Q: The target is a heavy metal transporter from Anaerolineae: MDKKSFQVPNIGCDGCVKTIKNELSALPGVKRVDGEVESKVVTVEWDDPANWDKIVETLREIDYAPAGA

The starting nanobody is: EVQLVESGGRLVRTGGSLRLSCAASGSTSNFYWEGWFRQAPGKEREVVALIYRRDGDTWHADFVKGRFTISRDNAKNTVYLQMNSLKPEDTAVYYCAAYDLGYNEAYWGQGTQVTVSS

The two are predicted to dock like this:
Amino acid sequence: MDKKSFQVPNIGCDGCVKTIKNELSALPGVKRVDGEVESKVVTVEWDDPANWDKIVETLREIDYAPAGA
Amino acid sequence: EVQLVESGGRLVRTGGSLRLSCAASGSTSNFYWEGWFRQAPGKEREVVALIYRRDGDTWHADFVKGRFTISRDNAKNTVYLQMNSLKPEDTAVYYCAAYDLGYNEAYWGQGTQVTVSS
């Protein structure tokens, strides 16, 4: 079980967080996705087959890339 | 409309081999991952193998590593699972699945039964 918290600069509202949750939850192995609109922080917990590279790739595809990624 | 159809499941003996096929119809250009899952009676469905469309990267669960290989034939729009050295523990209904990023939808086949006898 791996876990990471990171900022997503493009978060602006609850709808942005909902989109991120839905798309990341569709990756096999992702166990939990939380997001906070105020701080723009997303937290993801995952196991195999998910990994950080696939999580970042998914976020980039939906225009919610993590800061510094 | 995307449809996934599995085929190839049957009864085989321990140590035998099978190849499962998953033919996709409809628009598949936005698929992000395709894969095989299985569900044995009384157990939760589990991921067996994945293939990612963007780079062709593959992943196999530890319980099948070295025995099963996922692959894709782009011309036939078909995903395969080559299963070797089959064990009774591999007995399950095998489902293919694909995730479409554009529509935020997962598509599932109806399943194909694999039974491995001792």
């Amino acid at each position: 079980m791996d876990k990471k918290s990171f900022q997503v600069p493009n978060i602006g509202c609850d709808g942005c967080v909902k989109t991120i949750k839905n798309e990341l939850s569709a990756l096999p192995g992702v166990k939990r996705v939380d997001g906070e609109v105020e701080s723009k922080v997303v937290t993801v917990e995952w196991d195999d087959p998910a990994n950080w590279d696939k999580i970042v790739e998914t976020l980039r595809e939906i225009d919610y890339a993590p800061a510094g990624a | 409309e995307v449809q996934l159809v599995e085929s190839g499941g049957r009864l085989v003996r321990t140590g035998g081999s099978l190849r499962l096929s998953c033919a996709a119809s409809g628009s598949t250009s936005n698929f992000y991952w395709e894969g095989w899952f299985r569900q044995a009676p009384g157990k939760e469905r589990e991921v067996v193998a994945l293939i990612y469309r963007r780079d062709g990267d593959t992943w196999h669960a530890d319980f099948v590593k070295g025995r099963f290989t996922i692959s894709r034939d782009n011309a036939k729009n078909t995903v395969y699972l080559q299963m070797n050295s089959l064990k009774p523990e591999d007995t399950a209904v095998y489902y293919c699945a694909a995730y479409d990023l554009g529509y935020n939808e997962a598509y599932w086949g109806q399943g194909t039964q694999v039974t491995v006898s001792s």

A: Every structure here is computed, and every verdict on binding is a prediction drawn from a modelled interface, not a measurement.

Q: With each chain numbered sequentially, round 1 edits the binder from W to R at position 33, L to F at position 50 and R to L at position 54. What happens?

A: Binder W33 hydrogen-bonds to the target's A26 backbone and rests on its P28, L50 covers target P28 and P49, and R54 forms salt bridges with target E57 and E61. Predicted affinity falls sharply, so the starting design remains the parent, the best so far. No reliable binding arrangement emerges, leaving the new contacts unknown. Lost packing and charge pairing could both contribute.

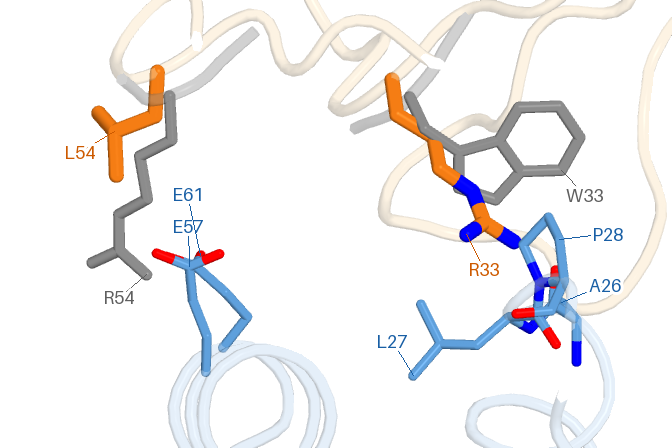
W to R at position 33 and R to L at position 54 near target P28, E57 and E61, with old side chains gray, new ones orange and target residues blue. In every panel, a dashed line is a polar contact in that particular model; the description keeps to bonds found in a majority of the models.

Q: Round 2 tries Y to F at position 32, Y to R at position 99 and N to R at position 104. How does it fare?

A: Binder Y32 touches target L27 and E57, hydrogen-bonding to E57 and the K54 backbone. Binder Y99 hydrogen-bonds to target E23 and touches its A26, while N104 meets the same glutamate. This is a far poorer predicted binder, with no dependable placement. Losing tyrosine contacts may be responsible.

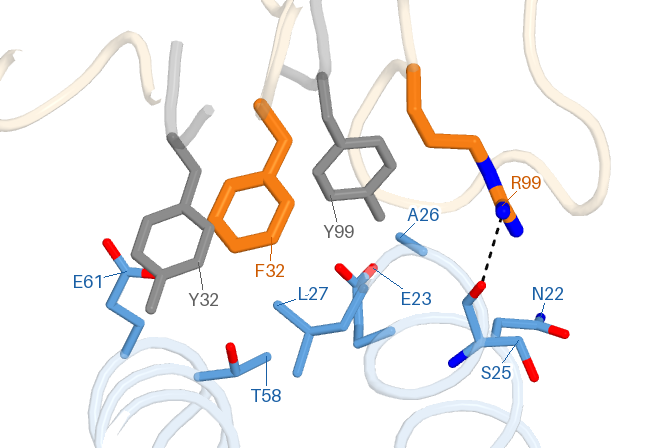
Y to F at position 32 and Y to R at position 99, with target E23, A26 and L27.

Q: Round 3 combines Y to F at position 32, D to S at position 57 and N to R at position 104. What follows?

A: Binder Y32 and N104 start as just described, and D57 forms a salt bridge with target K54. The modelled interface improves, making this the parent. F32 lies against target L27, E57 and T58, S57 hydrogen-bonds to target K54, and R104 gains a salt bridge with target E23. A positive side chain plausibly suits that acidic spot. The comparison also casts suspicion on replacing binder Y99 in round 2.

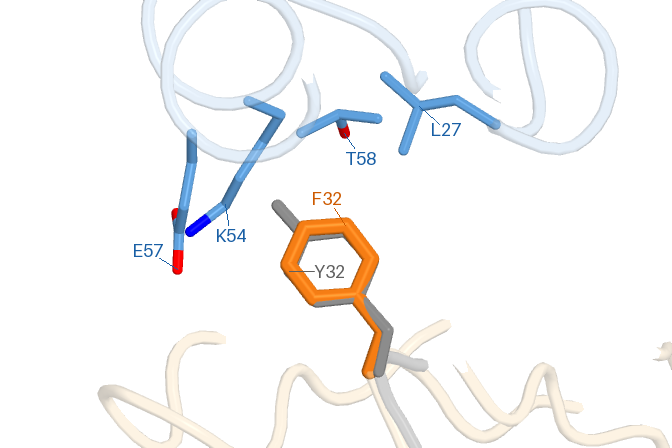
Y to F at position 32, with target L27, K54, E57 and T58.

Q: What about round 4, W to I at position 33 and W to V at position 59?

A: Binder W33 engages target A26 and P28, and W59 lies on target D48 and P49. The edits are predicted to diminish binding greatly, and new contacts cannot be assigned. Small branched side chains probably cover the prolines less well than broad rings do.

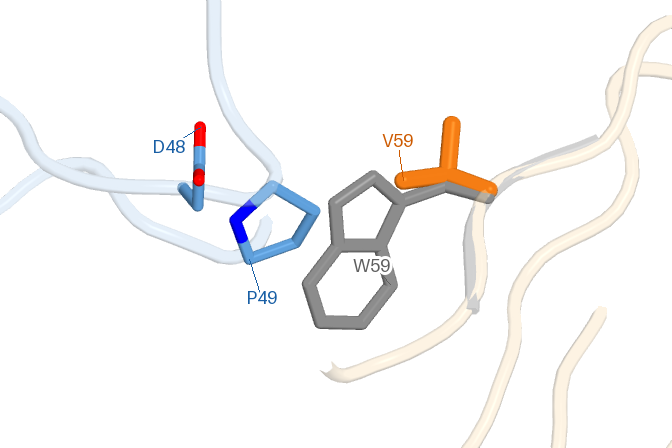
W to V at position 59, with target D48 and P49.

Q: Round 5 brings Y to M at position 99 and R to S at position 104. With what result?

A: Both old residues hold target E23, through a hydrogen bond and a salt bridge respectively. The modelled interface deteriorates badly, and the binder's placement becomes uncertain. The glutamate may be left without suitable polar partners.

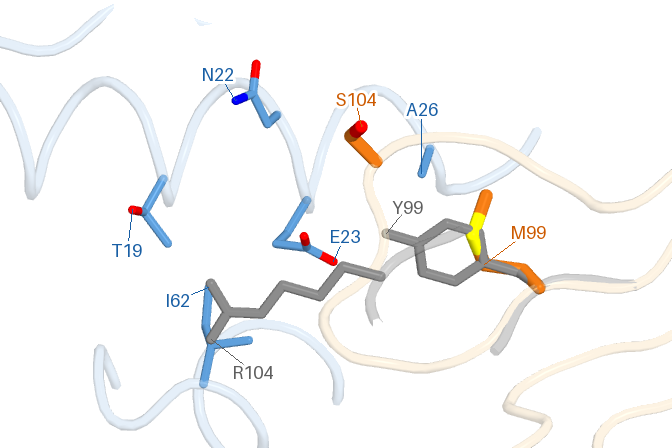
Y to M at position 99 and R to S at position 104, with target E23, A26 and I62.

Q: And round 6, with Y to N at position 52, Y to F at position 99 and L to G at position 101?

A: Binder Y52 leans on target K54, Y99 bonds to target E23, and L101 touches target E61. The combination is predicted to be strongly deleterious, without a trustworthy structure. Phenylalanine lacks the bonding hydroxyl and the other edits remove packing surface, so any could matter.

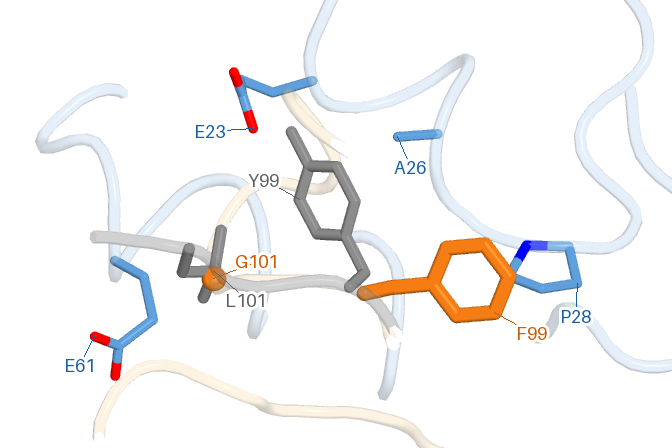
Y to F at position 99 and L to G at position 101, with target E23, A26 and E61.

Q: Round 7 has W to M at position 33, L to A at position 50 and W to K at position 59. How does it compare?

A: Together the old residues cover the target's loops at P28 and P49. Predicted affinity falls steeply. The new contacts are unresolved, but the edits probably dismantle a hydrophobic surface that fits those prolines.

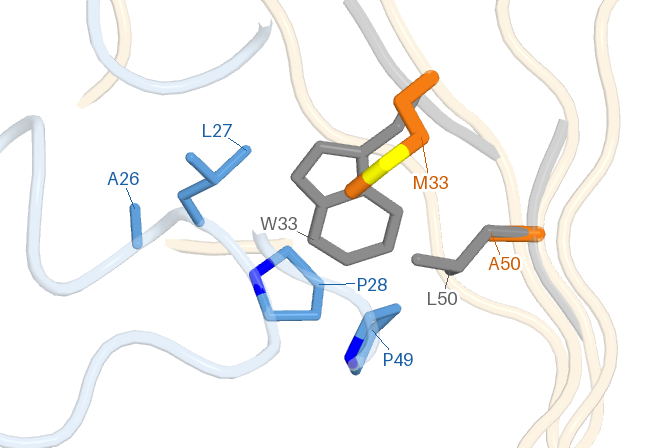
W to M at position 33 and L to A at position 50, with target P28 and P49.

Q: What comes of round 8, W to M at position 33, Y to N at position 52 and Y to W at position 99?

A: Binder W33 meets target A26 and P28, Y52 meets target K54, and Y99 meets target E23 and A26. The variant is a much poorer predicted binder and finds no convincing position. Methionine cannot donate tryptophan's hydrogen bond, and a larger ring at 99 may not fit.

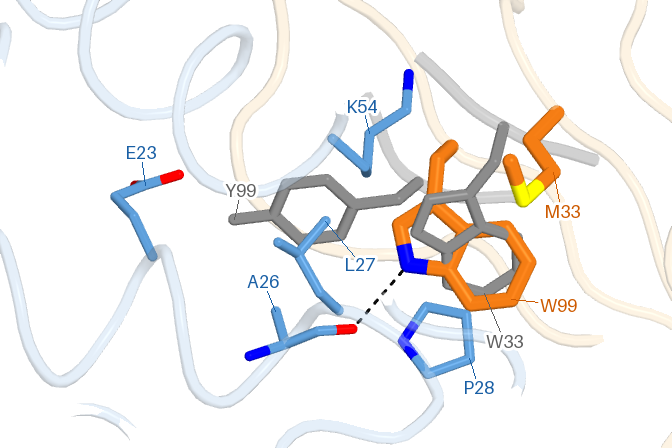
W to M at position 33 and Y to W at position 99, with target E23, A26 and P28.

Q: Round 9 makes F to S at position 32, L to F at position 50 and D to E at position 55. What is the effect?

A: Binder F32 touches target L27, E57 and T58, L50 sits on the target's prolines, and D55 forms a salt bridge with target K54. The modelled interface deteriorates severely, leaving no reliable contacts. Since glutamate preserves the charge, disturbed packing seems likelier than an electrostatic cause.

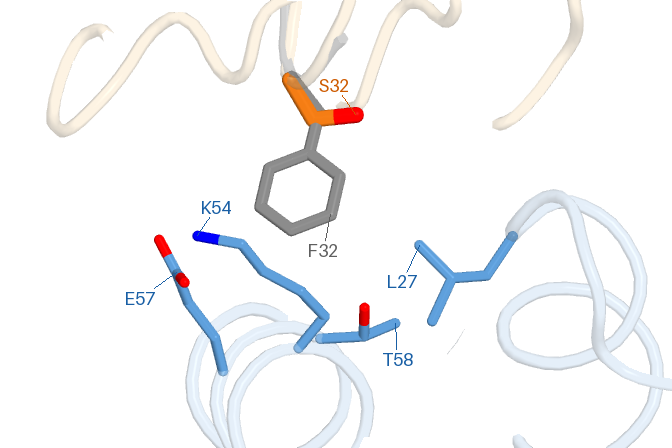
F to S at position 32, with target L27, E57 and T58.

Q: How about round 10, Y to R at position 99, L to I at position 101 and Y to R at position 103?

A: Binder Y99 contacts target E23 and A26, L101 contacts target E61, and binder Y103 has no consistent partner. These edits are predicted to diminish binding, and the geometry is uncertain. As in round 2, arginine may substitute poorly at 99 despite the nearby negative charge.

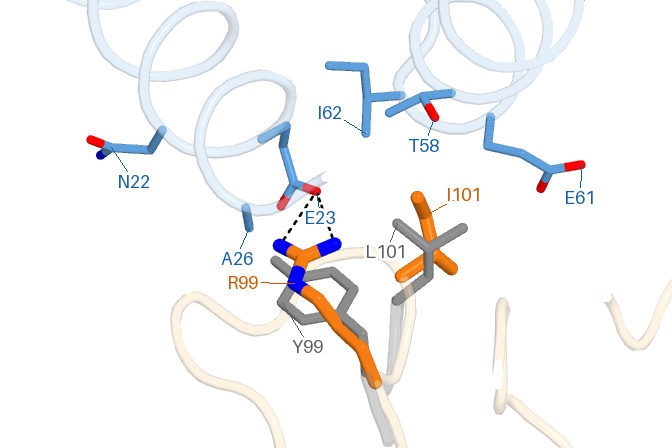
Y to R at position 99 and L to I at position 101, with target E23, A26 and E61.

Q: Round 11 uses D to Q at position 55, Y to M at position 99 and R to K at position 104. What happens?

A: Binder D55 pairs with target K54, while Y99 and R104 share target E23. Predicted affinity falls, with no settled arrangement. Lysine stays positive, so the lost charge at 55 or hydroxyl at 99 may matter more.

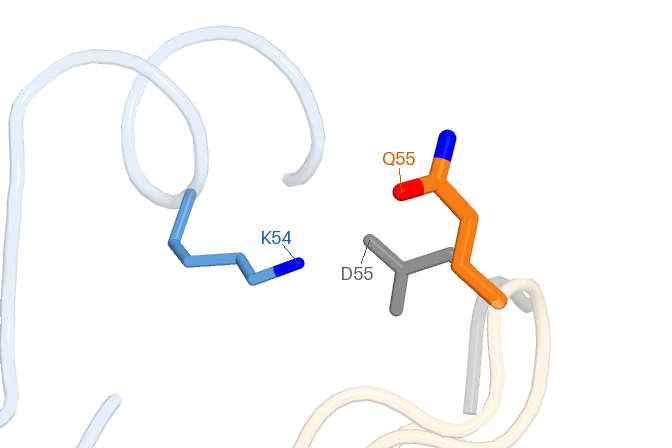
D to Q at position 55, with target K54.

Q: And round 12, L to V at position 50, D to S at position 55 and W to S at position 59?

A: Binder L50 and W59 together cover target P28, D48 and P49, and D55 pairs with target K54. The set is predicted to be highly deleterious. No clear complex emerges, though the shorter side chains presumably cannot reach those partners.

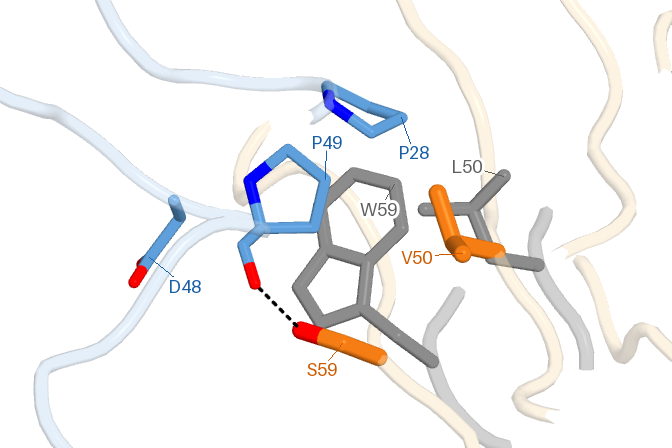
L to V at position 50 and W to S at position 59, with target P28, D48 and P49.

Q: Round 13 introduces R to I at position 53 and Y to R at position 103. How does it fare?

A: Neither old residue touches the target consistently. The pair is predicted to boost binding and joins the parent. The new residues make no lasting contact either. Elsewhere, binder Y52 gains a hydrogen bond to the target's P49 backbone, while S57 loses its bond to target K54 and R104 its salt bridge with target E23. These contacts do not explain the gain.

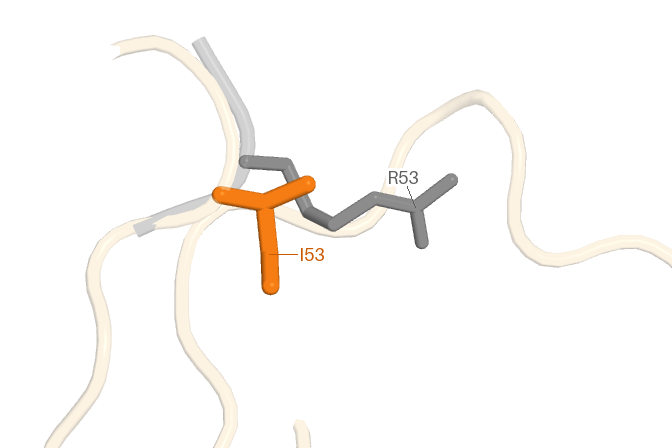
R to I at position 53, with no target residue close enough to draw.

Q: What about round 14, L to W at position 50 and Y to G at position 52?

A: Binder L50 rests on target P28 and P49, while Y52 touches target K54 and bonds to the P49 backbone. Predicted affinity falls heavily, and the binder cannot be placed reliably. Tryptophan may crowd the prolines, while glycine removes a side chain and could loosen the loop.

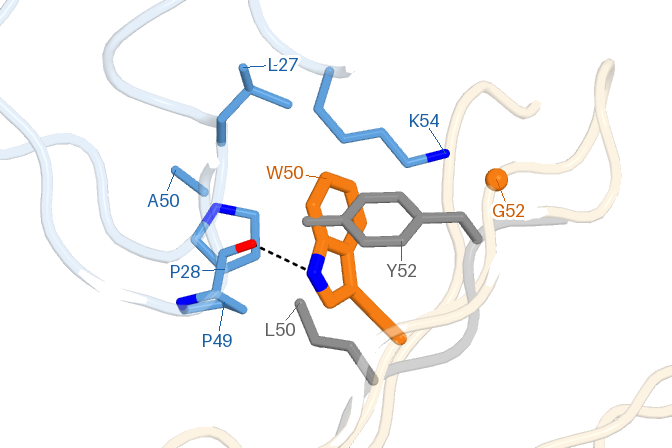
L to W at position 50 and Y to G at position 52, with target P28, P49 and K54.

Q: Round 15 tries F to T at position 32, L to V at position 50 and W to F at position 59. What follows?

A: Binder F32 meets target L27 and E57, L50 meets target P28 and P49, and W59 meets target D48 and P49. The result is a far poorer predicted binder whose contacts are undetermined. Each side chain shrinks, suggesting that coverage matters.

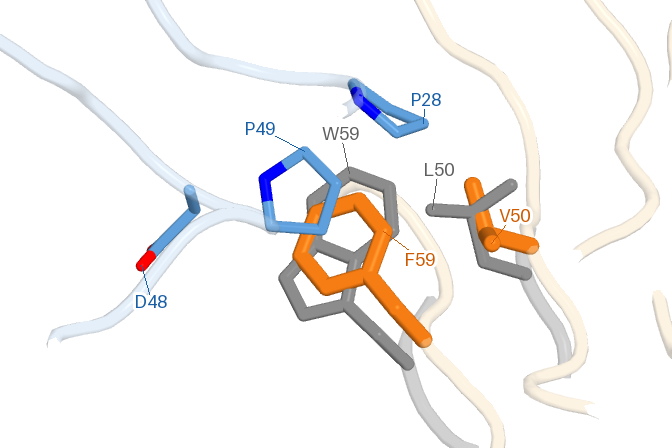
L to V at position 50 and W to F at position 59, with target P28, D48 and P49.

Q: Round 16 brings N to T at position 30, L to I at position 101 and A to L at position 106. With what result?

A: Binder L101 touches target E61, whereas binder N30 and A106 lack regular partners. The edits are predicted to be beneficial and are kept. I101 reaches target T58 as well as E61, while T30 and L106 make no persistent contact. Binder F32 now touches target K54, and Y52 loses its backbone hydrogen bond. Isoleucine may fit this helix better, but no edit is isolated.

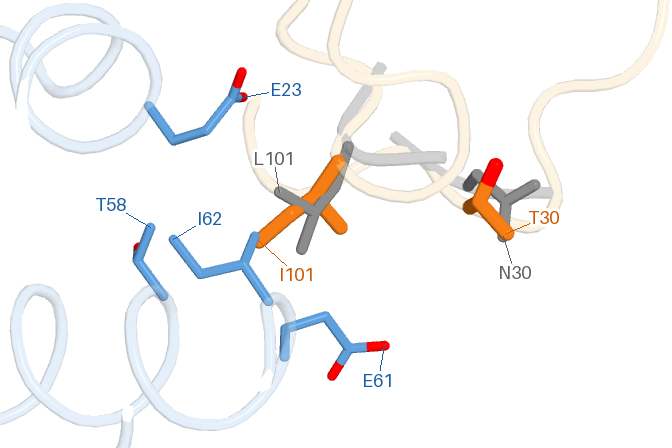
L to I at position 101 and N to T at position 30, with target T58, E61 and I62.

Q: Which design is best overall?

A: The one carrying the edits of rounds 3, 13 and 16, a far better predicted binder than the start, with a confidently modelled interface: EVQLVESGGRLVRTGGSLRLSCAASGSTSTFFWEGWFRQAPGKEREVVALIYIRDGSTWHADFVKGRFTISRDNAKNTVYLQMNSLKPEDTAVYYCAAYDIGRRELYWGQGTQVTVSS

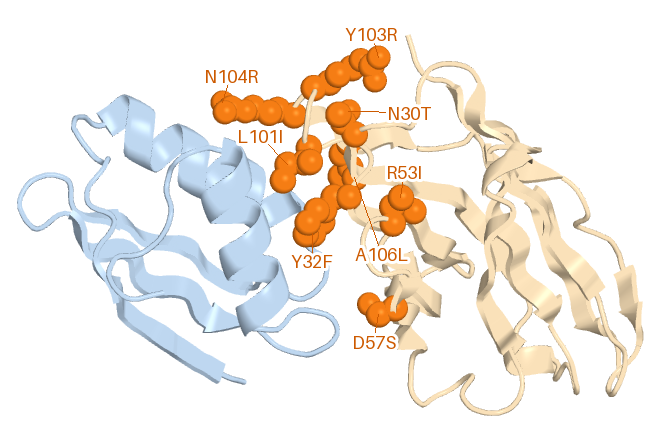
The whole final complex, with target pale blue, binder pale orange and side chains that differ from the start as orange spheres.

Q: What does this target want from a binder?

A: The predictions favor fitted hydrophobic cover over target P28 and P49, supplied by binder W33, L50 and W59 with framework F37 and V47. They favor a ring at binder position 32, where the hydroxyl seems dispensable, and an aliphatic residue such as I101 against target T58 and E61.

Charged target residues get complementary partners: binder D55 and Y52 at target K54, binder R54 at target E61, and binder Y99 and R104 at target E23, although the R104 salt bridge does not persist.

The predictions argue against shrinking the binder's aromatics at 32, 33, 52 and 59, resizing L50, or replacing D55 or Y99. Because edits always come in groups, each positional preference remains an inference.